Nanobody substitutions against a Diaphorobacter Rieske protein

The starting design is a 125-residue nanobody (VHH), modelled against strands, loops and a helix of its target, a Rieske (2Fe-2S) protein from Diaphorobacter.

Target sequence: MSDASTCPLSSLPSSSPSSPSSCLRAGRAADLAPGGRKLVFREGAEAILVMNIDGRFYALDNSCPHAGASIASGSCEGHSLSCPAHGLTFDVRSGQCTASPNLRIRTHDAQVTDGELIIRPNEP

Starting design: QVQLQESGGGLVQAGGSLRLSCAASGRSISYFAMGWFRQAPGKEREFVAAISWSGGSTKYVDSVKGRFTISRDNSKNTVYLEMNSLKPEDTAVYYCGASNWIGGYAGTERYYSYWGQGTQVTVSS

This is the structural model for those sequences.
Amino acid sequence: MSDASTCPLSSLPSSSPSSPSSCLRAGRAADLAPGGRKLVFREGAEAILVMNIDGRFYALDNSCPHAGASIASGSCEGHSLSCPAHGLTFDVRSGQCTASPNLRIRTHDAQVTDGELIIRPNEP
Amino acid sequence: QVQLQESGGGLVQAGGSLRLSCAASGRSISYFAMGWFRQAPGKEREFVAAISWSGGSTKYVDSVKGRFTISRDNSKNTVYLEMNSLKPEDTAVYYCGASNWIGGYAGTERYYSYWGQGTQVTVSS
């Protein structure tokens, strides 16, 4: 039985009493090896693509901003992820499209806490 | 959340064929790699076959290569296992699994987050 889109870990540091942000558990960090990717699903929002690139974790909306196509299977060279539908290339660190300053994929915070990969979505 | 339901199991004579189906609901299987696992009495659940979320790559345990074929039909939200030339050693409960992990993990049980309840396949000699 899979967990809901909540962060029940009591060991997570309190970020702020006034922060409404939720967080998502994305599994053990050791299970997502370098070069690996996974989708993290949310109710009522775009799935989040999580990537391990050279031991660092990145999280971004699984939706190319041009037409909404999934980017999860796109080729990745260094930090440059290419949308498989249209070939647009995005820097996974910033979400910025290399060819167009007006196109961006929303990125999210990915942190490892007690061996667990925790995603904190950024609000629009 | 995706929910998986297997069907198509039953009793068959050695050398016979069965087709298992795994119908998904709640989410499209296009977001998942899909796999079949099986558990014989007194044994751990073992990998049988997997298919990438795009359908472009498949993997099989050696004992079923050439006899079993995994396929997916995303328009019907269903994955299949065609089982031919069945042997008594294929007797097991067969489970469908879905993995939200992309690439490289298809044969490893712990990367499958969603499971069906299983369907019994019994191959008589």

Every structure here is predicted, and every binding outcome is computed from those structures rather than measured. Residues are numbered sequentially along each chain, not by an antibody scheme.

The binder's CDR1 gathers Arg27, Tyr31 and Phe32 around target Phe41, while Trp53 in CDR2 lies against target Leu39 and Ala72. In CDR3, Asn100 and Ile102 form backbone hydrogen bonds with target Leu39 and Arg37, and Trp101 rests against target Asp31, Leu32 and Lys38. Further along that loop, Tyr105 reaches the backbone of target Ala33, and Arg110 and Tyr111 meet target Asp31. Each variant is made from, and compared with, the best design so far, called the parent.

1. What does Tyr111His do in CDR3? Result: it is predicted to be damaging. The tyrosine lies against target Asp31 and hydrogen bonds to its backbone. With the smaller, more polar histidine, the binder cannot be placed reliably on the target, so there are no new contacts to compare.

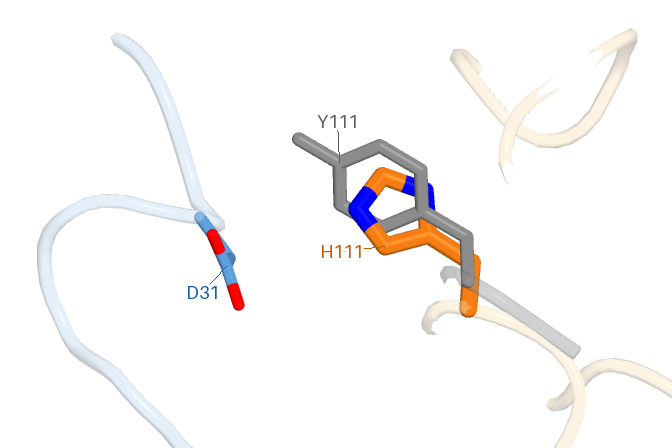
Tyr111His beside target Asp31, with the old side chain in gray, the new one in orange and the target in blue. Only one of the repeated predictions is pictured each time, with dashes for its possible hydrogen bonds; only those that persist from model to model count as bonds in the text.

2. How does Phe32Trp, a larger ring in CDR1, fare? Result: predicted binding is weaker. Phe32 contacts target Phe41 in the parent, but the variant's position on the target is uncertain. Tryptophan may fit less well among the CDR1 side chains around that ring.

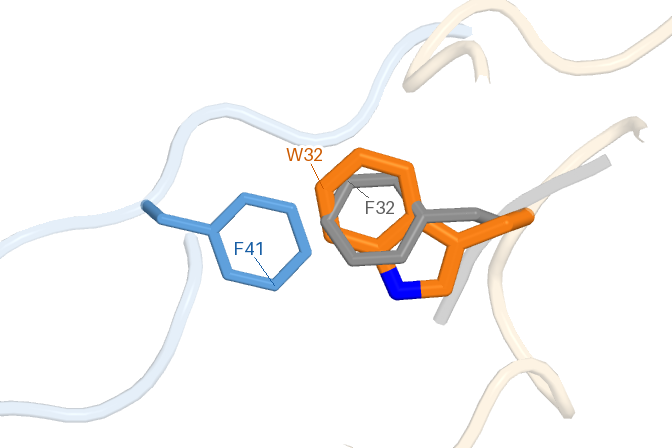
Phe32Trp with target Phe41.

3. What follows from Trp53Ala in CDR2? Result: it is predicted to be tolerated, with about the same outcome, and the parent stays. Tryptophan's contacts with target Leu39 and Ala72 give way to a glancing contact between alanine and target Ser73. This suggests that the large ring brings little net benefit.

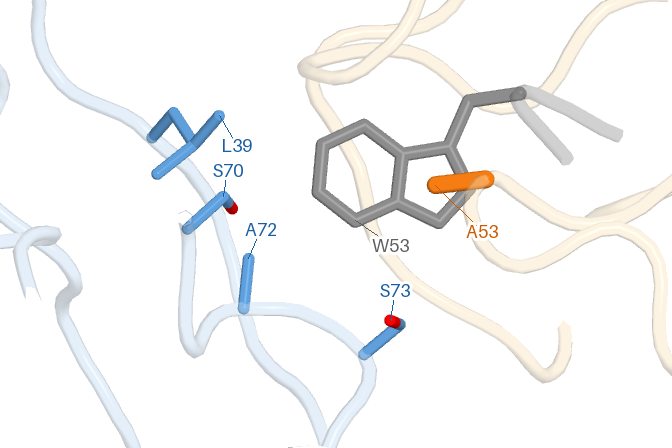
Trp53Ala with target Leu39, Ser70, Ala72 and Ser73.

4. What happens when Phe32Gln puts a polar amide in CDR1? Result: the variant is a poorer predicted binder. The ring that meets target Phe41 is gone, and no dependable binding arrangement emerges. Together with Phe32Trp, this suggests that both size and hydrophobic character matter here.

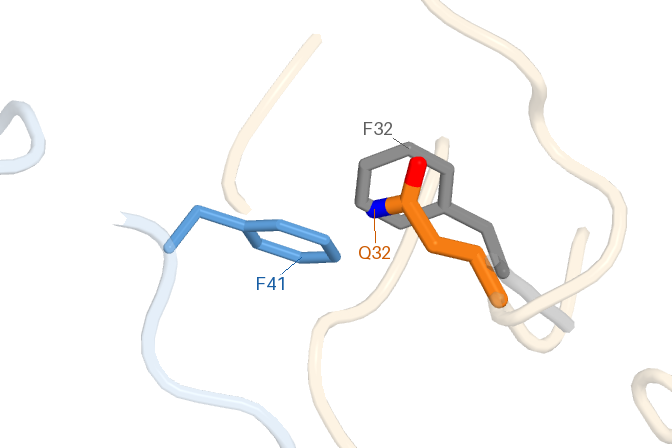
Phe32Gln with target Phe41.

5. What is the effect of Tyr111Phe, which removes a hydroxyl from CDR3? Result: it is predicted to be advantageous, and the variant becomes the parent. The ring still lies against target Asp31, although the hydrogen bond to its backbone is lost. That bond may not repay the cost of taking the hydroxyl out of water.

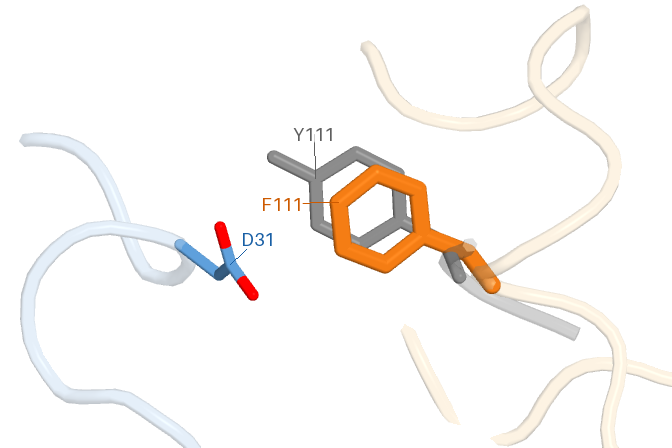
Tyr111Phe with target Asp31.

6. How does Gly104Asn in CDR3 compare? Result: the predicted effect is positive, and Asn104 is carried forward with Phe111. Neither glycine nor asparagine makes a lasting target contact, so contacts do not explain the gain. Replacing flexible glycine could steady the loop, but that is conjecture.

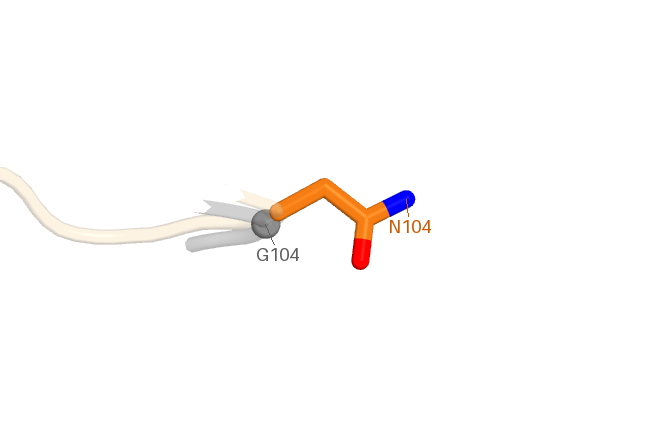
Gly104Asn, with no target residue close enough to be drawn.

7. What comes of Arg110Tyr in CDR3? Result: the variant is expected to be a weaker binder, so arginine stays. Its salt bridge with target Asp31 is exchanged for a hydrogen bond and packing from tyrosine. A positive charge appears to suit this acidic residue better than a neutral partner does.

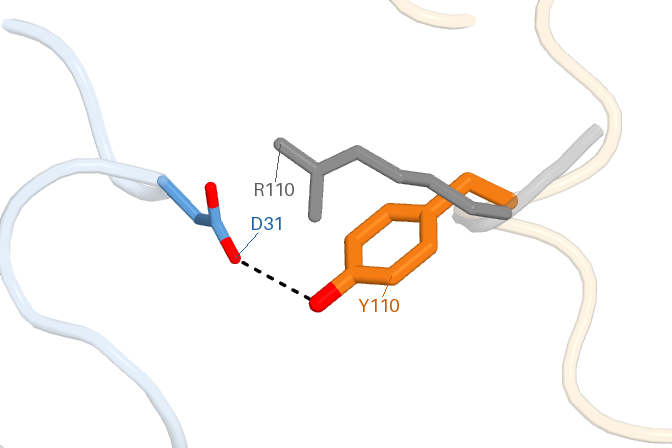
Arg110Tyr with target Asp31.

8. What does shortening a CDR3 side chain with Ile102Val do? Result: the predicted effect is negative, and the parent is unchanged. Valine keeps the backbone hydrogen bond and packing with target Arg37 but no longer reaches target Ala72. Isoleucine's extra carbon probably helps fill the space between the proteins.

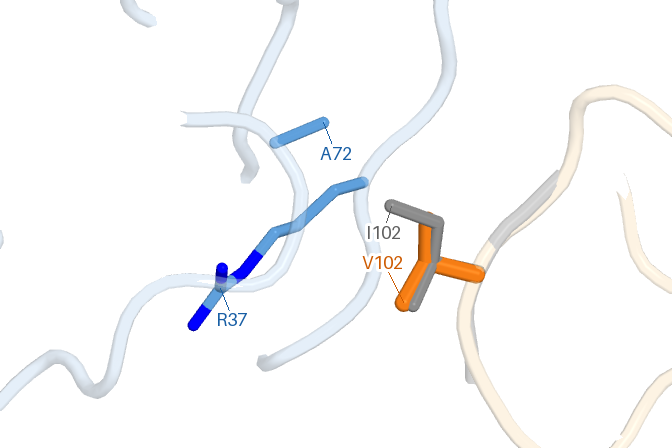
Ile102Val with target Arg37 and Ala72.

9. How does the design respond to Arg27Gly in CDR1? Result: predicted binding is much weaker, and the substitution is dropped. Arginine lies against target Phe41, whereas glycine has no persistent contact. Arginine's long chain and flat, charged end can both suit an aromatic ring, so losing them is a plausible cause, as is added loop flexibility.

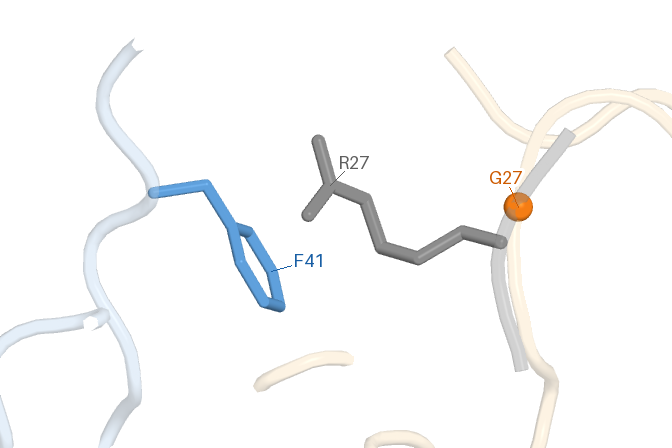
Arg27Gly with target Phe41.

10. What happens with Trp101Leu in CDR3? Result: it is predicted to be severely damaging, so tryptophan remains. The parent's ring spans target Asp31, Leu32 and Lys38, while leucine reaches only Lys38. Binder Tyr105 also loses the hydrogen bond it makes to the Asp31 backbone in this parent. The broad ring seems both to cover the target and to support its own loop.

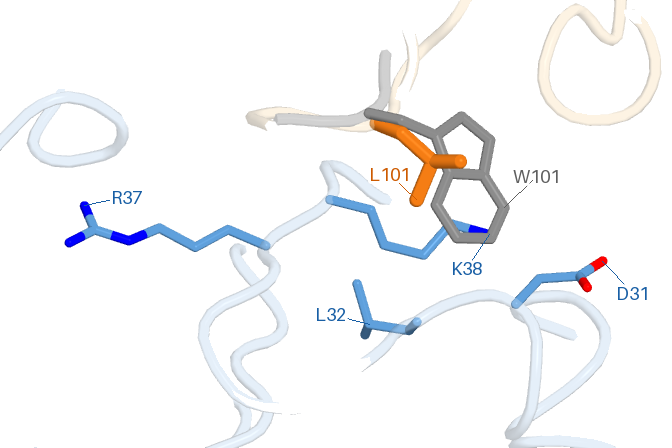
Trp101Leu with target Asp31, Leu32, Arg37 and Lys38.

11. What happens with Trp53Leu in CDR2? Result: the variant is a far better predicted binder and becomes the parent. Leucine sits against target Ser73 instead of Leu39 and Ala72, and binder Ile102 gains contact with target Leu39. Since alanine here makes little difference, removing bulk is probably not enough. Leucine may leave room for Ile102 while still making a useful contact of its own.

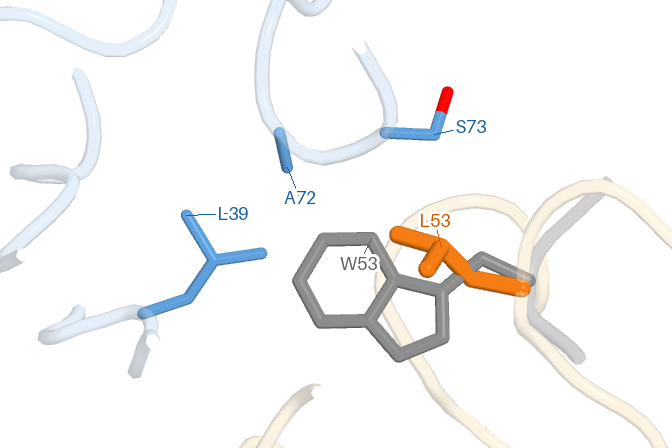
Trp53Leu with target Leu39, Ala72 and Ser73.

12. How does Tyr105Glu, which brings an acid into CDR3, fare? Result: the predicted effect is strongly negative, and tyrosine is kept. Tyr105 hydrogen bonds to the backbone of target Asp31 and Ala33 and leans on Leu32, while glutamate holds no stable contact. A charged glutamate cannot donate hydrogen bonds to backbone carbonyls, and Asp31 may also repel it.

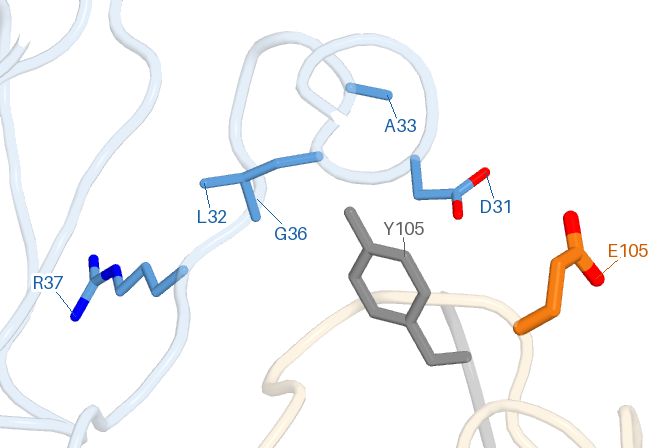
Tyr105Glu with target Asp31, Leu32, Ala33, Gly36 and Arg37.

13. What does Tyr114His do at the end of CDR3? Result: predicted binding is about the same, and the parent stays. Tyrosine only grazes target Asp3, and histidine makes no consistent contact. A new contact between binder Gln1 and target Met1 brings no evident net gain.

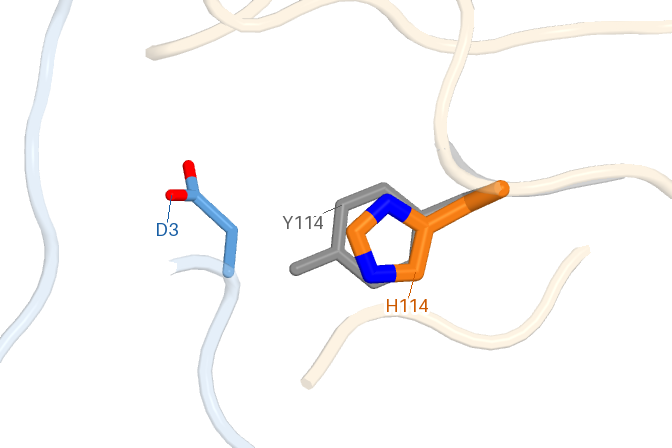
Tyr114His with target Asp3.

14. How does Phe32Trp in CDR1 behave in the current parent? Result: the variant is again expected to be a weaker binder and is set aside. This time tryptophan contacts target Phe41, as phenylalanine does, but binder Ile102 loses its contact with target Leu39. The larger ring may disturb the fit elsewhere in the interface.

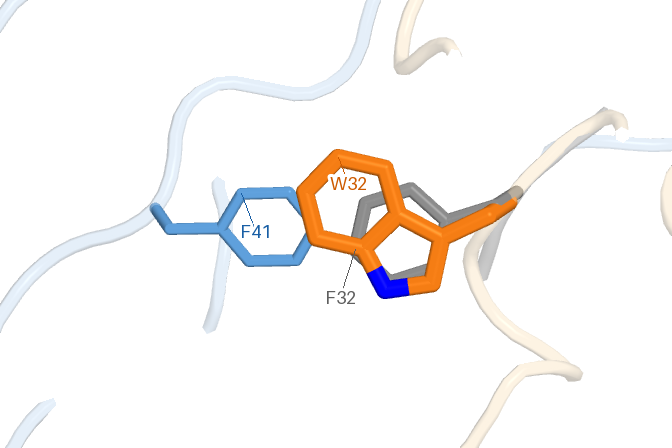
Phe32Trp with target Phe41.

15. What follows from Tyr114Ser in CDR3? Result: it is predicted to be tolerated, with no clear change, and is not carried forward. The faint contact with target Asp3 disappears and serine makes no lasting replacement. As with histidine, this suggests that the position contributes little.

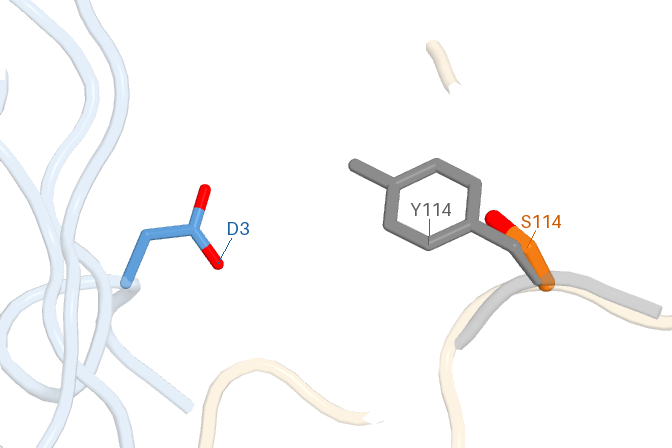
Tyr114Ser with target Asp3.

16. What is the effect of Phe111His in CDR3? Result: predicted binding is far weaker, so phenylalanine stays. Histidine fails to maintain the contact with target Asp31, and binder Tyr105 loses its hydrogen bond to that residue's backbone. The predicted order of phenylalanine, then tyrosine, then histidine suggests a preference for a nonpolar ring, even beside an acidic residue.

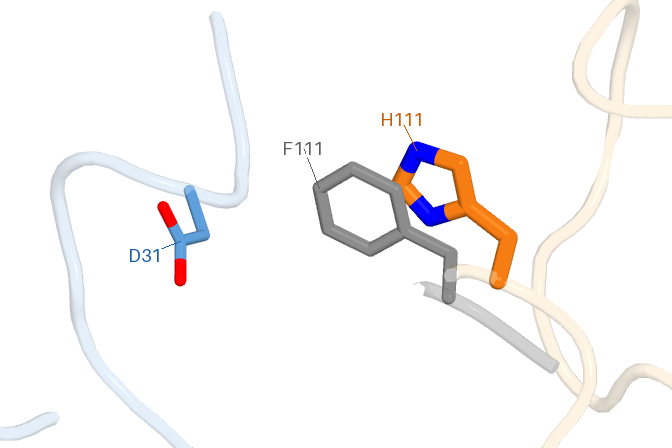
Phe111His with target Asp31.

The best design overall carries Trp53Leu/Gly104Asn/Tyr111Phe. It is expected to be a far stronger binder than the starting design, and its interface is modelled with confidence.

Final design: QVQLQESGGGLVQAGGSLRLSCAASGRSISYFAMGWFRQAPGKEREFVAAISLSGGSTKYVDSVKGRFTISRDNSKNTVYLEMNSLKPEDTAVYYCGASNWIGNYAGTERFYSYWGQGTQVTVSS

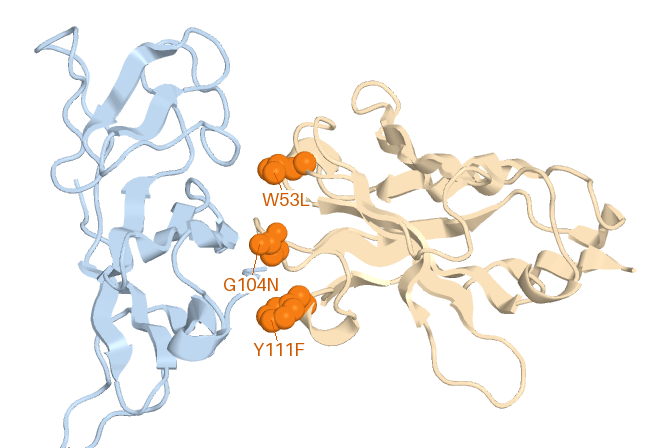
The whole final complex, with the target in pale blue, the binder in pale orange and the Trp53Leu/Gly104Asn/Tyr111Phe side chains as orange spheres.

Against this target, the predictions favor a CDR3 that hydrogen bonds to the strand backbone at target Arg37 and Leu39 through binder Ile102 and Asn100, with isoleucine preferred to the shorter valine. Around target Asp31 and Leu32, they favor the binder's broad Trp101 ring, a hydrogen-bonding aromatic at 105, a positive charge at 110 and a nonpolar ring at 111. Target Phe41 is served by binder Arg27 and Phe32, alongside Tyr31, which, like Asn100, is untested. A medium aliphatic side chain is preferred at binder position 53 and asparagine over glycine at 104, while 114 accepts histidine or serine.

The binder changes to avoid, by these predictions, are stripping the side chain from 27, enlarging the ring at 32 or replacing it with a polar group, shrinking 101 or 102, and placing an acid at 105, a neutral tyrosine at 110 or histidine at 111.